# Nanobody variants against an Asticcacaulis helix-turn-helix protein

The target was a helix-turn-helix domain-containing protein from Asticcacaulis.

Target sequence: MDVERLIGWNFRRLRMLQNLSQEEMALRLGSVDQAYISQLESGGRNPTGRTIYRLARVLGVNPGELFSLDGAPNDIVGDPDVVETSVSVHGKRKR

Starting nanobody, numbered sequentially along the chain: EVQLVESGGGVVQPGRSLRLSCAASGFSIRYSLMHWVRQAPGKGLEWIGNILSDWNIVYNPSLKSLVTISRDDSTNTLYLQMNSLRAEDTAIYYCARMVYNATRNTVHNAYWGKGTLVTVSS

The predicted pose of the binder on its target:
């Protein structure tokens, strides 16, 4: 799971669904420019919980929707990376 | 499979109210931009509005005073409340799901219901 890319993908998805530009989103946030939004959407930012809340507010969604797996690309969520748990496995984990 | 089924249409007298439902299956409306659209006899499609969340609802300005869009995430159902209905509100009412394609970076209305007919007649 690439969490920064997941947040960025959901932000772009929700913005695009509303026909909003990256510049419009930067204006709504008020403390960033379009370049920040571009980096966020590409997974180049690691926003704090406070920033995630503000991002959700300007999109008009619950903060949890920035972590939605629904329709997310497999290269973001389908990676067989080892999950940080008491169990480590080689290869693909089964449900 | 993705399905959208509208219901609640019928014959209603002018001045009355009517609530339409759109039952969704095969996806979660919670994460989707959902639209209501109507088509009056012999007319083109008229956009009514959309909903992304309970606090992110957008209406066609010409219809804003007459309609209310809502949803129930627990039943995966979209609603259209219409008030003070007039003869010109006679139409087939559709719900639609807009889908984002990440590869093409595009959006489009991918899925439509069959529609429900509302006839406003005295």
């Amino acid at each position: 799971m690439d969490v920064e890319r997941l947040i960025g993908w959901n932000f772009r998805r929700l913005r695009m669904l509303q026909n909003l530009s990256q510049e419009e989103m930067a204006l709504r946030l008020g403390s960033v420019d379009q370049a920040y939004i571009s980096q966020l959407e590409s997974g180049g930012r690691n926003p704090t919980g406070r920033t995630i809340y503000r991002l959700a507010r300007v999109l008009g969604v619950n903060p949890g929707e920035l972590f939605s797996l629904d329709g997310a690309p497999n290269d973001i969520v389908g990676d067989p990376d080892v999950v940080e748990t008491s169990v480590s496995v080689h290869g693909k984990r089964k449900r | 499979e993705v399905q959208l089924v509208e219901s609640g249409g019928g014959v209603v007298q002018p001045g009355r109210s009517l609530r339409l439902s759109c039952a969704a299956s095969g996806f979660s409306i919670r994460y989707s931009l959902m639209h209501w659209v109507r088509q009056a006899p012999g007319k083109g499609l008229e956009w009514i509005g959309n909903i992304l969340s309970d606090w992110n609802i957008v209406y066609n300005p010409s219809l804003k005073s007459l309609v209310t869009i809502s949803r129930d995430d627990s039943t995966n159902t979209l609603y259209l409340q219409m008030n003070s209905l007039r003869a010109e509100d006679t139409a087939i009412y559709y719900c639609a799901r807009m889908v984002y394609n990440a590869t093409r970076n595009t959006v489009h209305n991918a899925y439509w219901g069959k529609g429900t007919l509302v006839t406003v007649s005295s």

All structures and outcomes here were computed by a model, and none was measured.

## Round 1

Changing tyrosine 31 to asparagine in the binder's CDR1 was predicted to be harmless but no improvement, so the starting design remained the incumbent. Tyrosine had rested against target Glu65, Ser68 and Asp70. Asparagine traded that packing for a hydrogen bond to Ser68 and kept the backbone hydrogen bond to target Arg13. Binder Arg30 gained a salt bridge to Glu65 and binder Tyr100 reached target Trp9, so gains may have balanced losses.

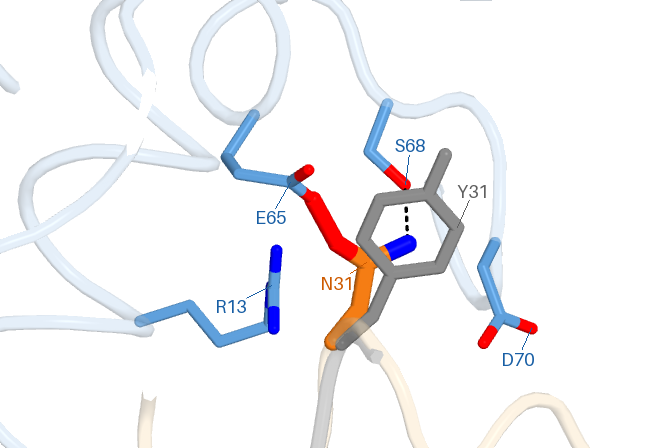
Tyrosine 31 to asparagine, with the old side chain gray, the new one orange, and target Arg13, Glu65, Ser68 and Asp70 blue. Each close-up shows one of several predicted models, with close polar atoms joined by dashes; some don't hold up in repeat predictions, and the text doesn't count them.

## Round 2

The substitution of valine 107 to aspartate in CDR3 was expected to hurt, and it was not kept. Valine had lain against Met16 and Leu17 on a target helix, whereas the variant could not be placed reliably. A charged carboxylate is costly to strip of water and probably suited this nonpolar patch poorly.

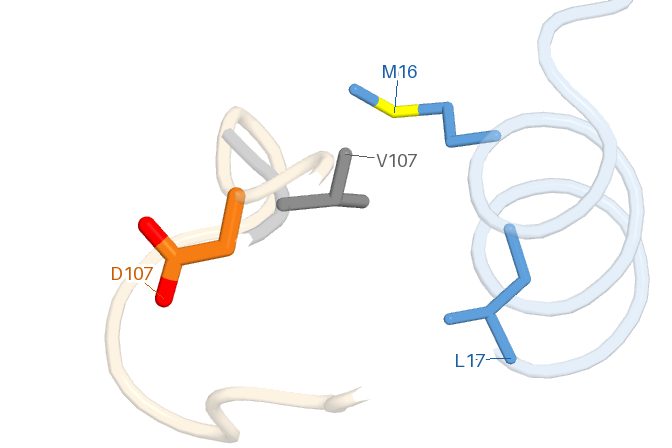
Valine 107 to aspartate, beside target Met16 and Leu17.

## Round 3

Leucine 33 to asparagine in CDR1 and tryptophan 55 to threonine in CDR2 were together predicted to weaken binding, and the incumbent stayed. Leucine had touched target Leu17, while tryptophan had covered Gly60 and Val61 in a target loop. The new contacts were uncertain. Both substitutions removed hydrophobic surface, but the loss could not be assigned to either alone.

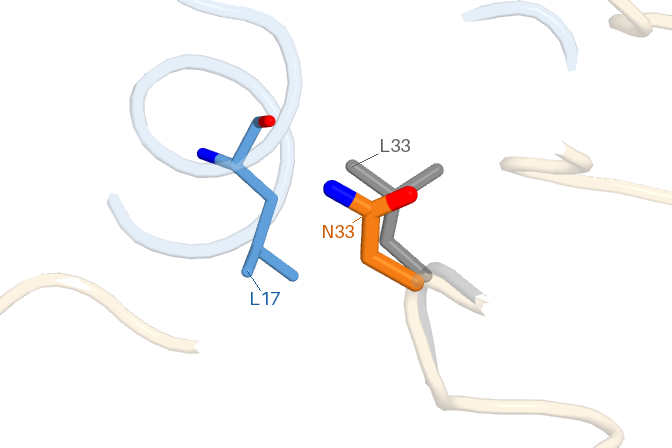
Leucine 33 to asparagine near target Leu17, with the variant laid onto the incumbent's pose.

## Round 4

With tyrosine 100 changed to lysine in CDR3, the nanobody was less likely to bind, by the model, and was set aside. The ring had nestled among target Arg12, Arg13, Met16 and Leu17. No dependable arrangement emerged for lysine, which lacked the ring's flat surface and may have been repelled by the arginines.

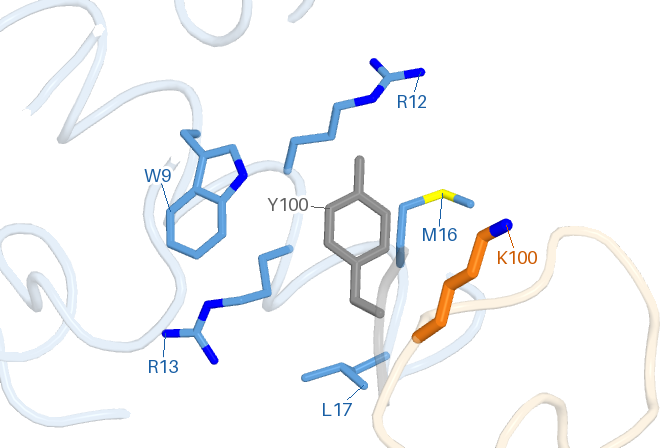
Tyrosine 100 to lysine, overlaid on the incumbent's pose, with target Trp9, Arg12, Arg13, Met16 and Leu17.

## Round 5

Tryptophan 55 to phenylalanine was combined with tyrosine 100 to glutamine, a pair predicted to be harmful and not retained. The original rings had met the target loop at Gly60 and Val61 and the target helix around Arg13, respectively. The variant's position was unresolved. Shrinking one ring and removing the other plausibly reduced packing, though their effects were not separated.

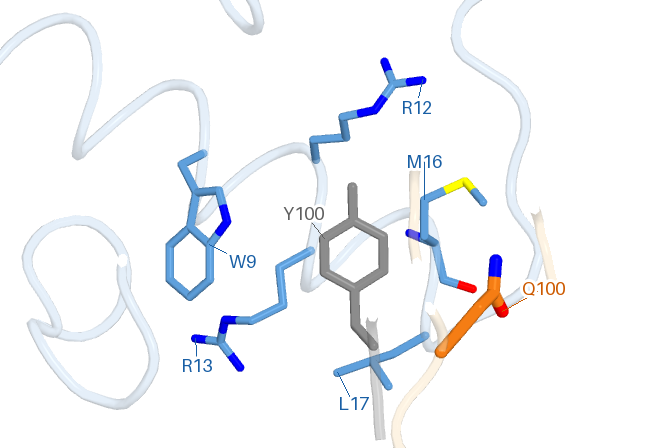
Tyrosine 100 to glutamine, superimposed on the incumbent's pose, near target Trp9, Arg12, Arg13, Met16 and Leu17.

## Round 6

The variant carrying tyrosine 100 to glycine was predicted to bind worse than the incumbent and was dropped. Its contacts could not be read with confidence, but glycine had no side chain to replace the ring against the target helix. Since it added no charge, the result suggested that repulsion was not the whole explanation for lysine.

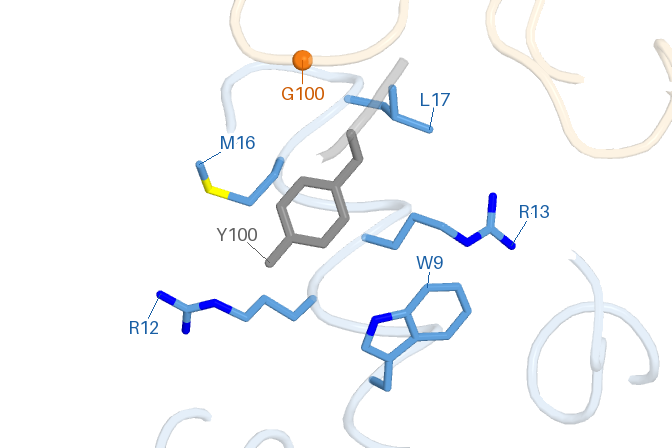
Tyrosine 100 to glycine, placed in the incumbent's pose, with target Trp9, Arg12, Arg13, Met16 and Leu17.

## Round 7

In CDR2, asparagine 56 to serine was predicted to weaken binding, so asparagine stayed. It had hydrogen bonded to target Gln18 and the backbone of target Leu59 while leaning on neighbouring Gly60. The serine variant had no trustworthy placement. An amide can donate and accept hydrogen bonds through separate atoms, and a shorter hydroxyl side chain may have been unable to span those partners.

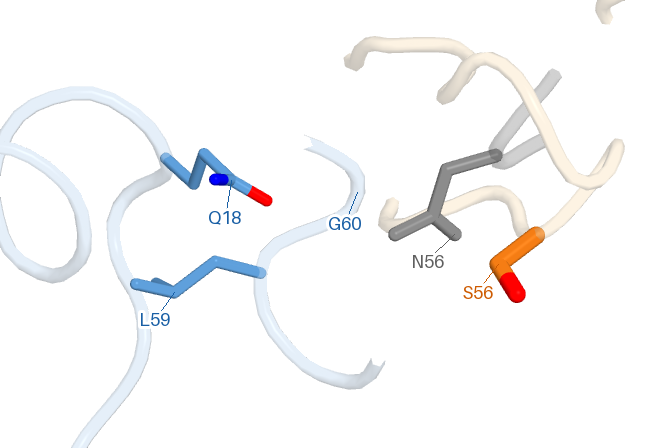
Asparagine 56 to serine, beside target Gln18, Leu59 and Gly60.

## Round 8

Changing tyrosine 100 to proline was expected to hurt and left the incumbent in place. Tyrosine's broad contact with target Arg12, Arg13, Met16 and Leu17 gave way to an uncertain complex. Proline's small ring closes onto its own backbone, so it probably lacked the reach and may also have bent CDR3.

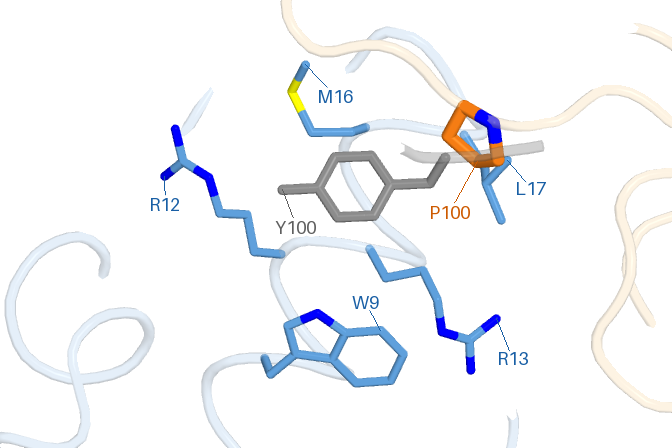
Tyrosine 100 to proline, laid onto the incumbent's pose, near target Trp9, Arg12, Arg13, Met16 and Leu17.

## Round 9

Tyrosine 100 to aspartate was predicted to be harmful and was not carried forward. An acid might in principle have paired with target Arg12 or Arg13, but the model settled on no convincing arrangement. With both charges faring worse than tyrosine, the site appeared to favor a broad surface against the arginines and the adjacent Met16 and Leu17.

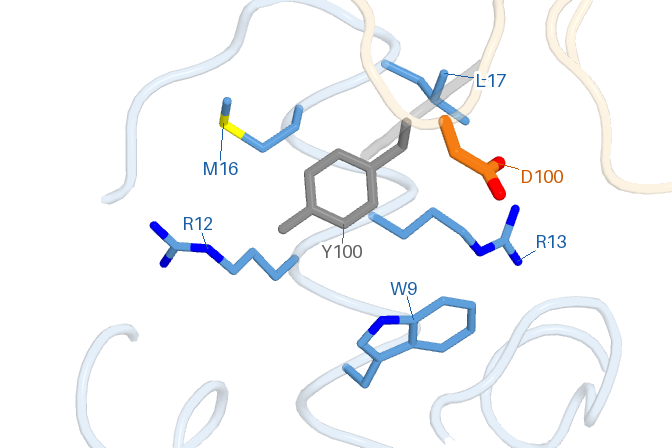
Tyrosine 100 to aspartate, overlaid on the incumbent's pose, with target Trp9, Arg12, Arg13, Met16 and Leu17.

## Round 10

Asparagine 56 to histidine made the design less likely to bind, by the model, and the incumbent was kept. Where histidine would sit remained unclear. Its ring can form hydrogen bonds, but its bulk and geometry may not have reproduced asparagine's links to target Gln18 and the Leu59 backbone.

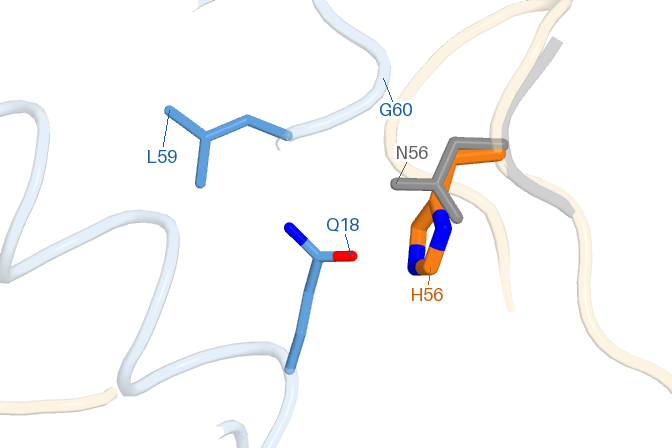
Asparagine 56 to histidine, superimposed on the incumbent's pose, with target Gln18, Leu59 and Gly60.

## Round 11

A design combining leucine 33 to threonine with asparagine 56 to tyrosine was predicted to bind worse and was discarded. Its interface was poorly defined. Threonine offered target Leu17 less nonpolar surface, and tyrosine may have been too large for asparagine's place by target Gln18, Leu59 and Gly60. Either or both could have been responsible.

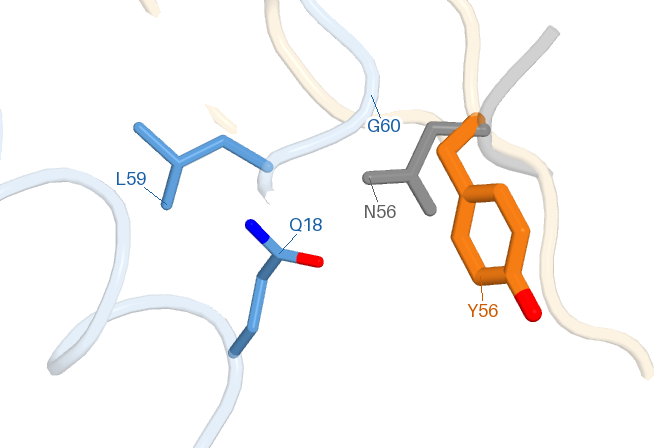
Asparagine 56 to tyrosine, placed in the incumbent's pose, near target Gln18, Leu59 and Gly60.

## Round 12

Tyrosine 31 to serine was predicted to strengthen binding, and this variant became the incumbent. The backbone hydrogen bond to target Arg13 persisted. In place of the ring's packing against target Glu65, Ser68 and Asp70, serine formed hydrogen bonds to Glu65 and Ser68. A small hydroxyl seemed to suit this polar patch, and the direct bond to Glu65 may have distinguished it from asparagine in round 1.

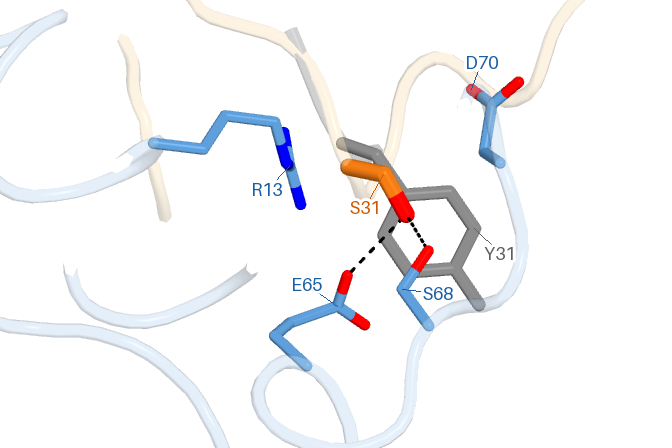
Tyrosine 31 to serine, beside target Arg13, Glu65, Ser68 and Asp70.

## Round 13

Changing leucine 33 to valine was expected to hurt greatly, so leucine was retained. It had pressed against target Leu17, and with valine the complex could no longer be modelled reliably. Valine is also hydrophobic, but it is shorter and branches nearer the backbone. This single substitution suggested that reach and shape mattered here as well as nonpolar character.

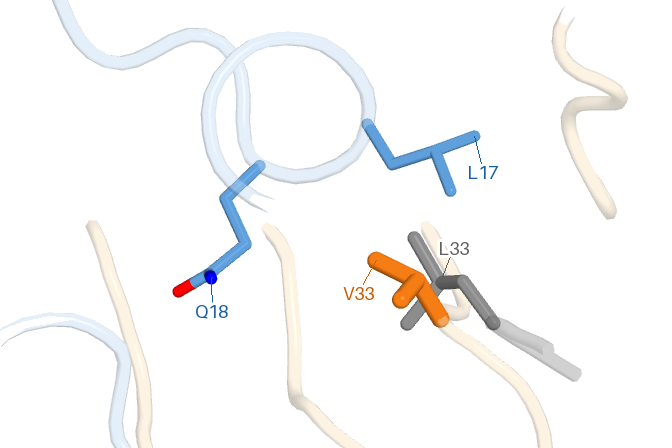
Leucine 33 to valine, with target Leu17 and Gln18.

## Round 14

In CDR3, asparagine 109 to leucine was predicted to be helpful and joined Ser31 in the incumbent. Neither side chain made a consistent contact with the target. Elsewhere, binder Trp55 lost a hydrogen bond to the backbone of target Gly60, so the contacts did not explain the gain. An effect on the shape of CDR3 was possible but not shown.

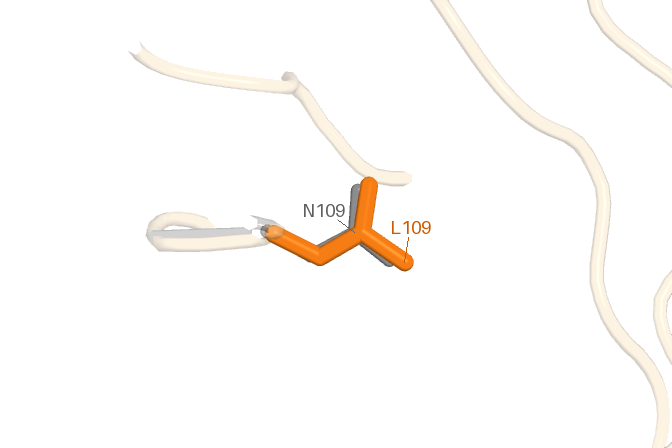
Asparagine 109 to leucine, with no target residue close enough to be drawn.

## Round 15

Methionine 98 to alanine and asparagine 101 to aspartate, both in CDR3, were together expected to help, and both entered the incumbent. Methionine had rested on target Leu17, which alanine only grazed. Binder residue 101 had no lasting target contact before or after. These contacts offered no clear reason for the improvement, and neither substitution could be credited alone.

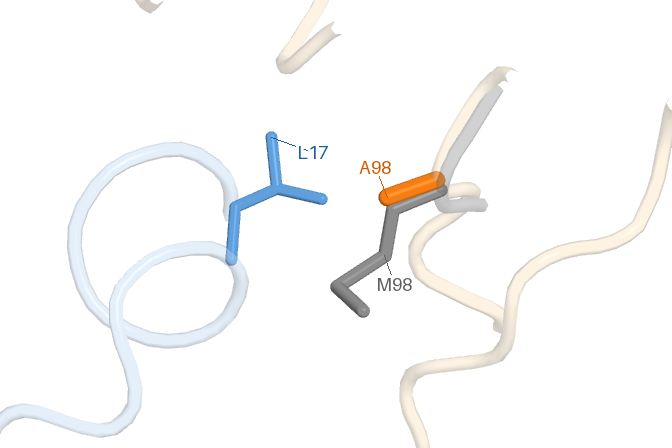
Methionine 98 to alanine, beside target Leu17.

## Round 16

With serine 31 changed to isoleucine, the design was predicted to bind much worse, and serine stayed. Isoleucine preserved the backbone bond to target Arg13 and touched target Asp70, but lost the hydrogen bonds to target Glu65 and Ser68. A branched hydrocarbon probably fitted poorly among these polar groups. Binder Arg30 gained a salt bridge to Glu65, which evidently did not compensate.

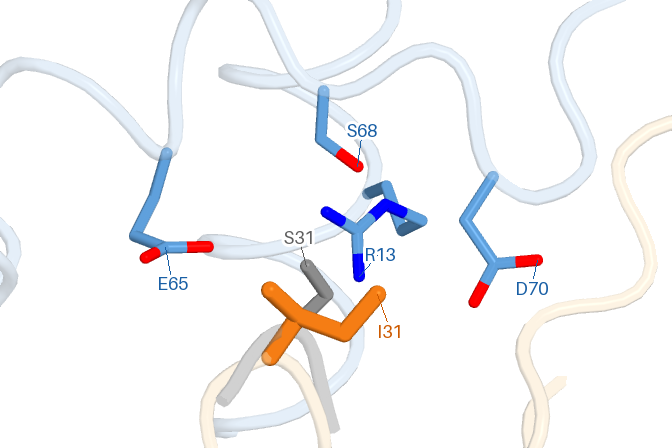
Serine 31 to isoleucine, near target Arg13, Glu65, Ser68 and Asp70.

## Round 17

Serine 31 to glycine together with asparagine 56 to aspartate was predicted to weaken binding sharply, and neither was kept. Glycine held only the backbone bond to target Arg13. Aspartate merely brushed target Gln18, without asparagine's hydrogen bonds, perhaps because a carboxylate cannot act as a donor. Binder Trp55 also lost contact with target Gly60 and Val61, while binder Arg30 again paired with target Glu65. Both CDR1 and CDR2 were disturbed, and their shares of the loss were unknown.

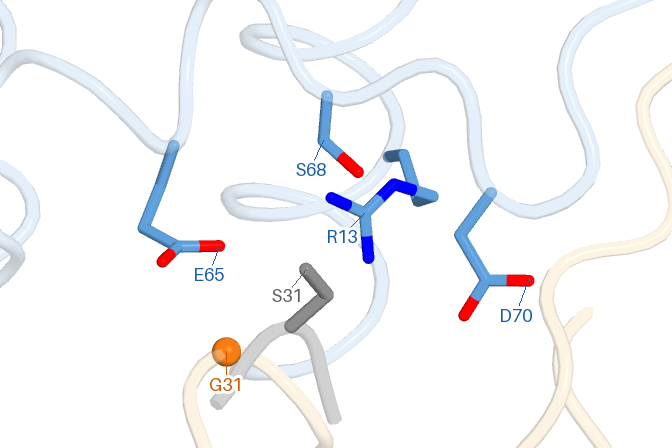
Serine 31 to glycine, with target Arg13, Glu65, Ser68 and Asp70.

## Round 18

Leucine 52 to methionine in CDR2 left the nanobody less likely to bind, by the model, and the incumbent stood. Methionine kept leucine's contacts with target Leu14, Gln18 and Val61 and also reached target Leu17. Binder Asn56 gained a hydrogen bond to the backbone of target Gly60. The added contacts did not account for the decline, though the more flexible methionine may have fitted less snugly.

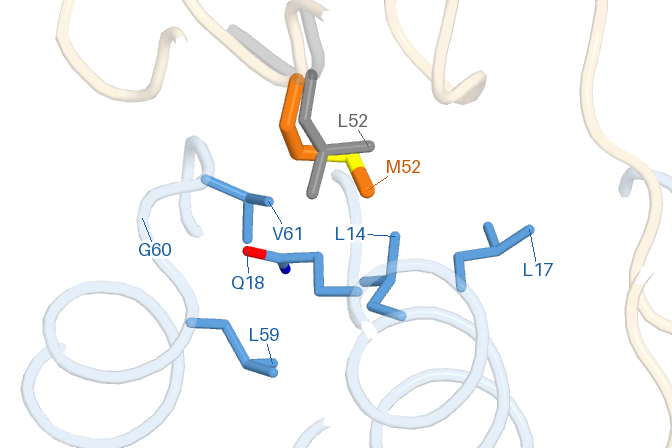
Leucine 52 to methionine, among target Leu14, Leu17, Gln18, Leu59, Gly60 and Val61.

## The final design

The best design was the incumbent from round 15, which was predicted to bind far better than the start and had a confidently modelled interface. It carried tyrosine 31 to serine, methionine 98 to alanine, asparagine 101 to aspartate and asparagine 109 to leucine.

Final sequence: EVQLVESGGGVVQPGRSLRLSCAASGFSIRSSLMHWVRQAPGKGLEWIGNILSDWNIVYNPSLKSLVTISRDDSTNTLYLQMNSLRAEDTAIYYCARAVYDATRNTVHLAYWGKGTLVTVSS

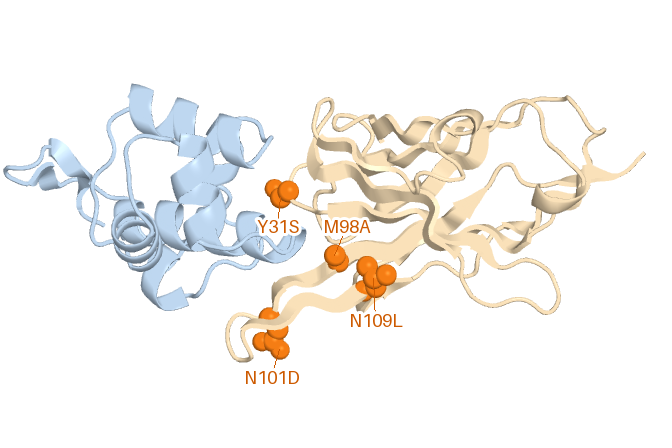
The whole final complex, with the target pale blue, the binder pale orange, and side chains that differ from the start as orange spheres.

## What the predictions favored

Against the target helix around Met16 and Leu17, the predictions favored nonpolar surface of a particular shape. Binder Leu33, Tyr100 and Val107 all met target Leu17. Leucine was strongly preferred to valine at position 33, and valine was preferred to aspartate at 107. Position 100 appeared to need a large aromatic side chain, since lysine, glycine, proline and aspartate were each expected to hurt, although no other aromatic was tried. In the final model, binder Tyr100 and Asn105 also hydrogen bonded to target Arg12.

Around target Gln18 and the stretch from Leu59 to Asn62, CDR2 carried the interface. The model favored asparagine's amide over serine or histidine at binder position 56, and leucine over methionine at 52. Binder Ser53 bonded to the target's Gly60 backbone and binder Trp55 covered that loop, but the former was never varied and the latter never alone.

Facing target Glu65 and Ser68, binder position 31 did best with a small hydroxyl that reached both. Away from the main contacts, the predictions favored binder Leu109 and the pairing of Ala98 with Asp101, for reasons that remained unclear. The changes to avoid, by the model, were shortening position 33, removing the aromatic ring at 100, placing an acid at 107, replacing the amide at 56, and putting a branched hydrophobic side chain at 31.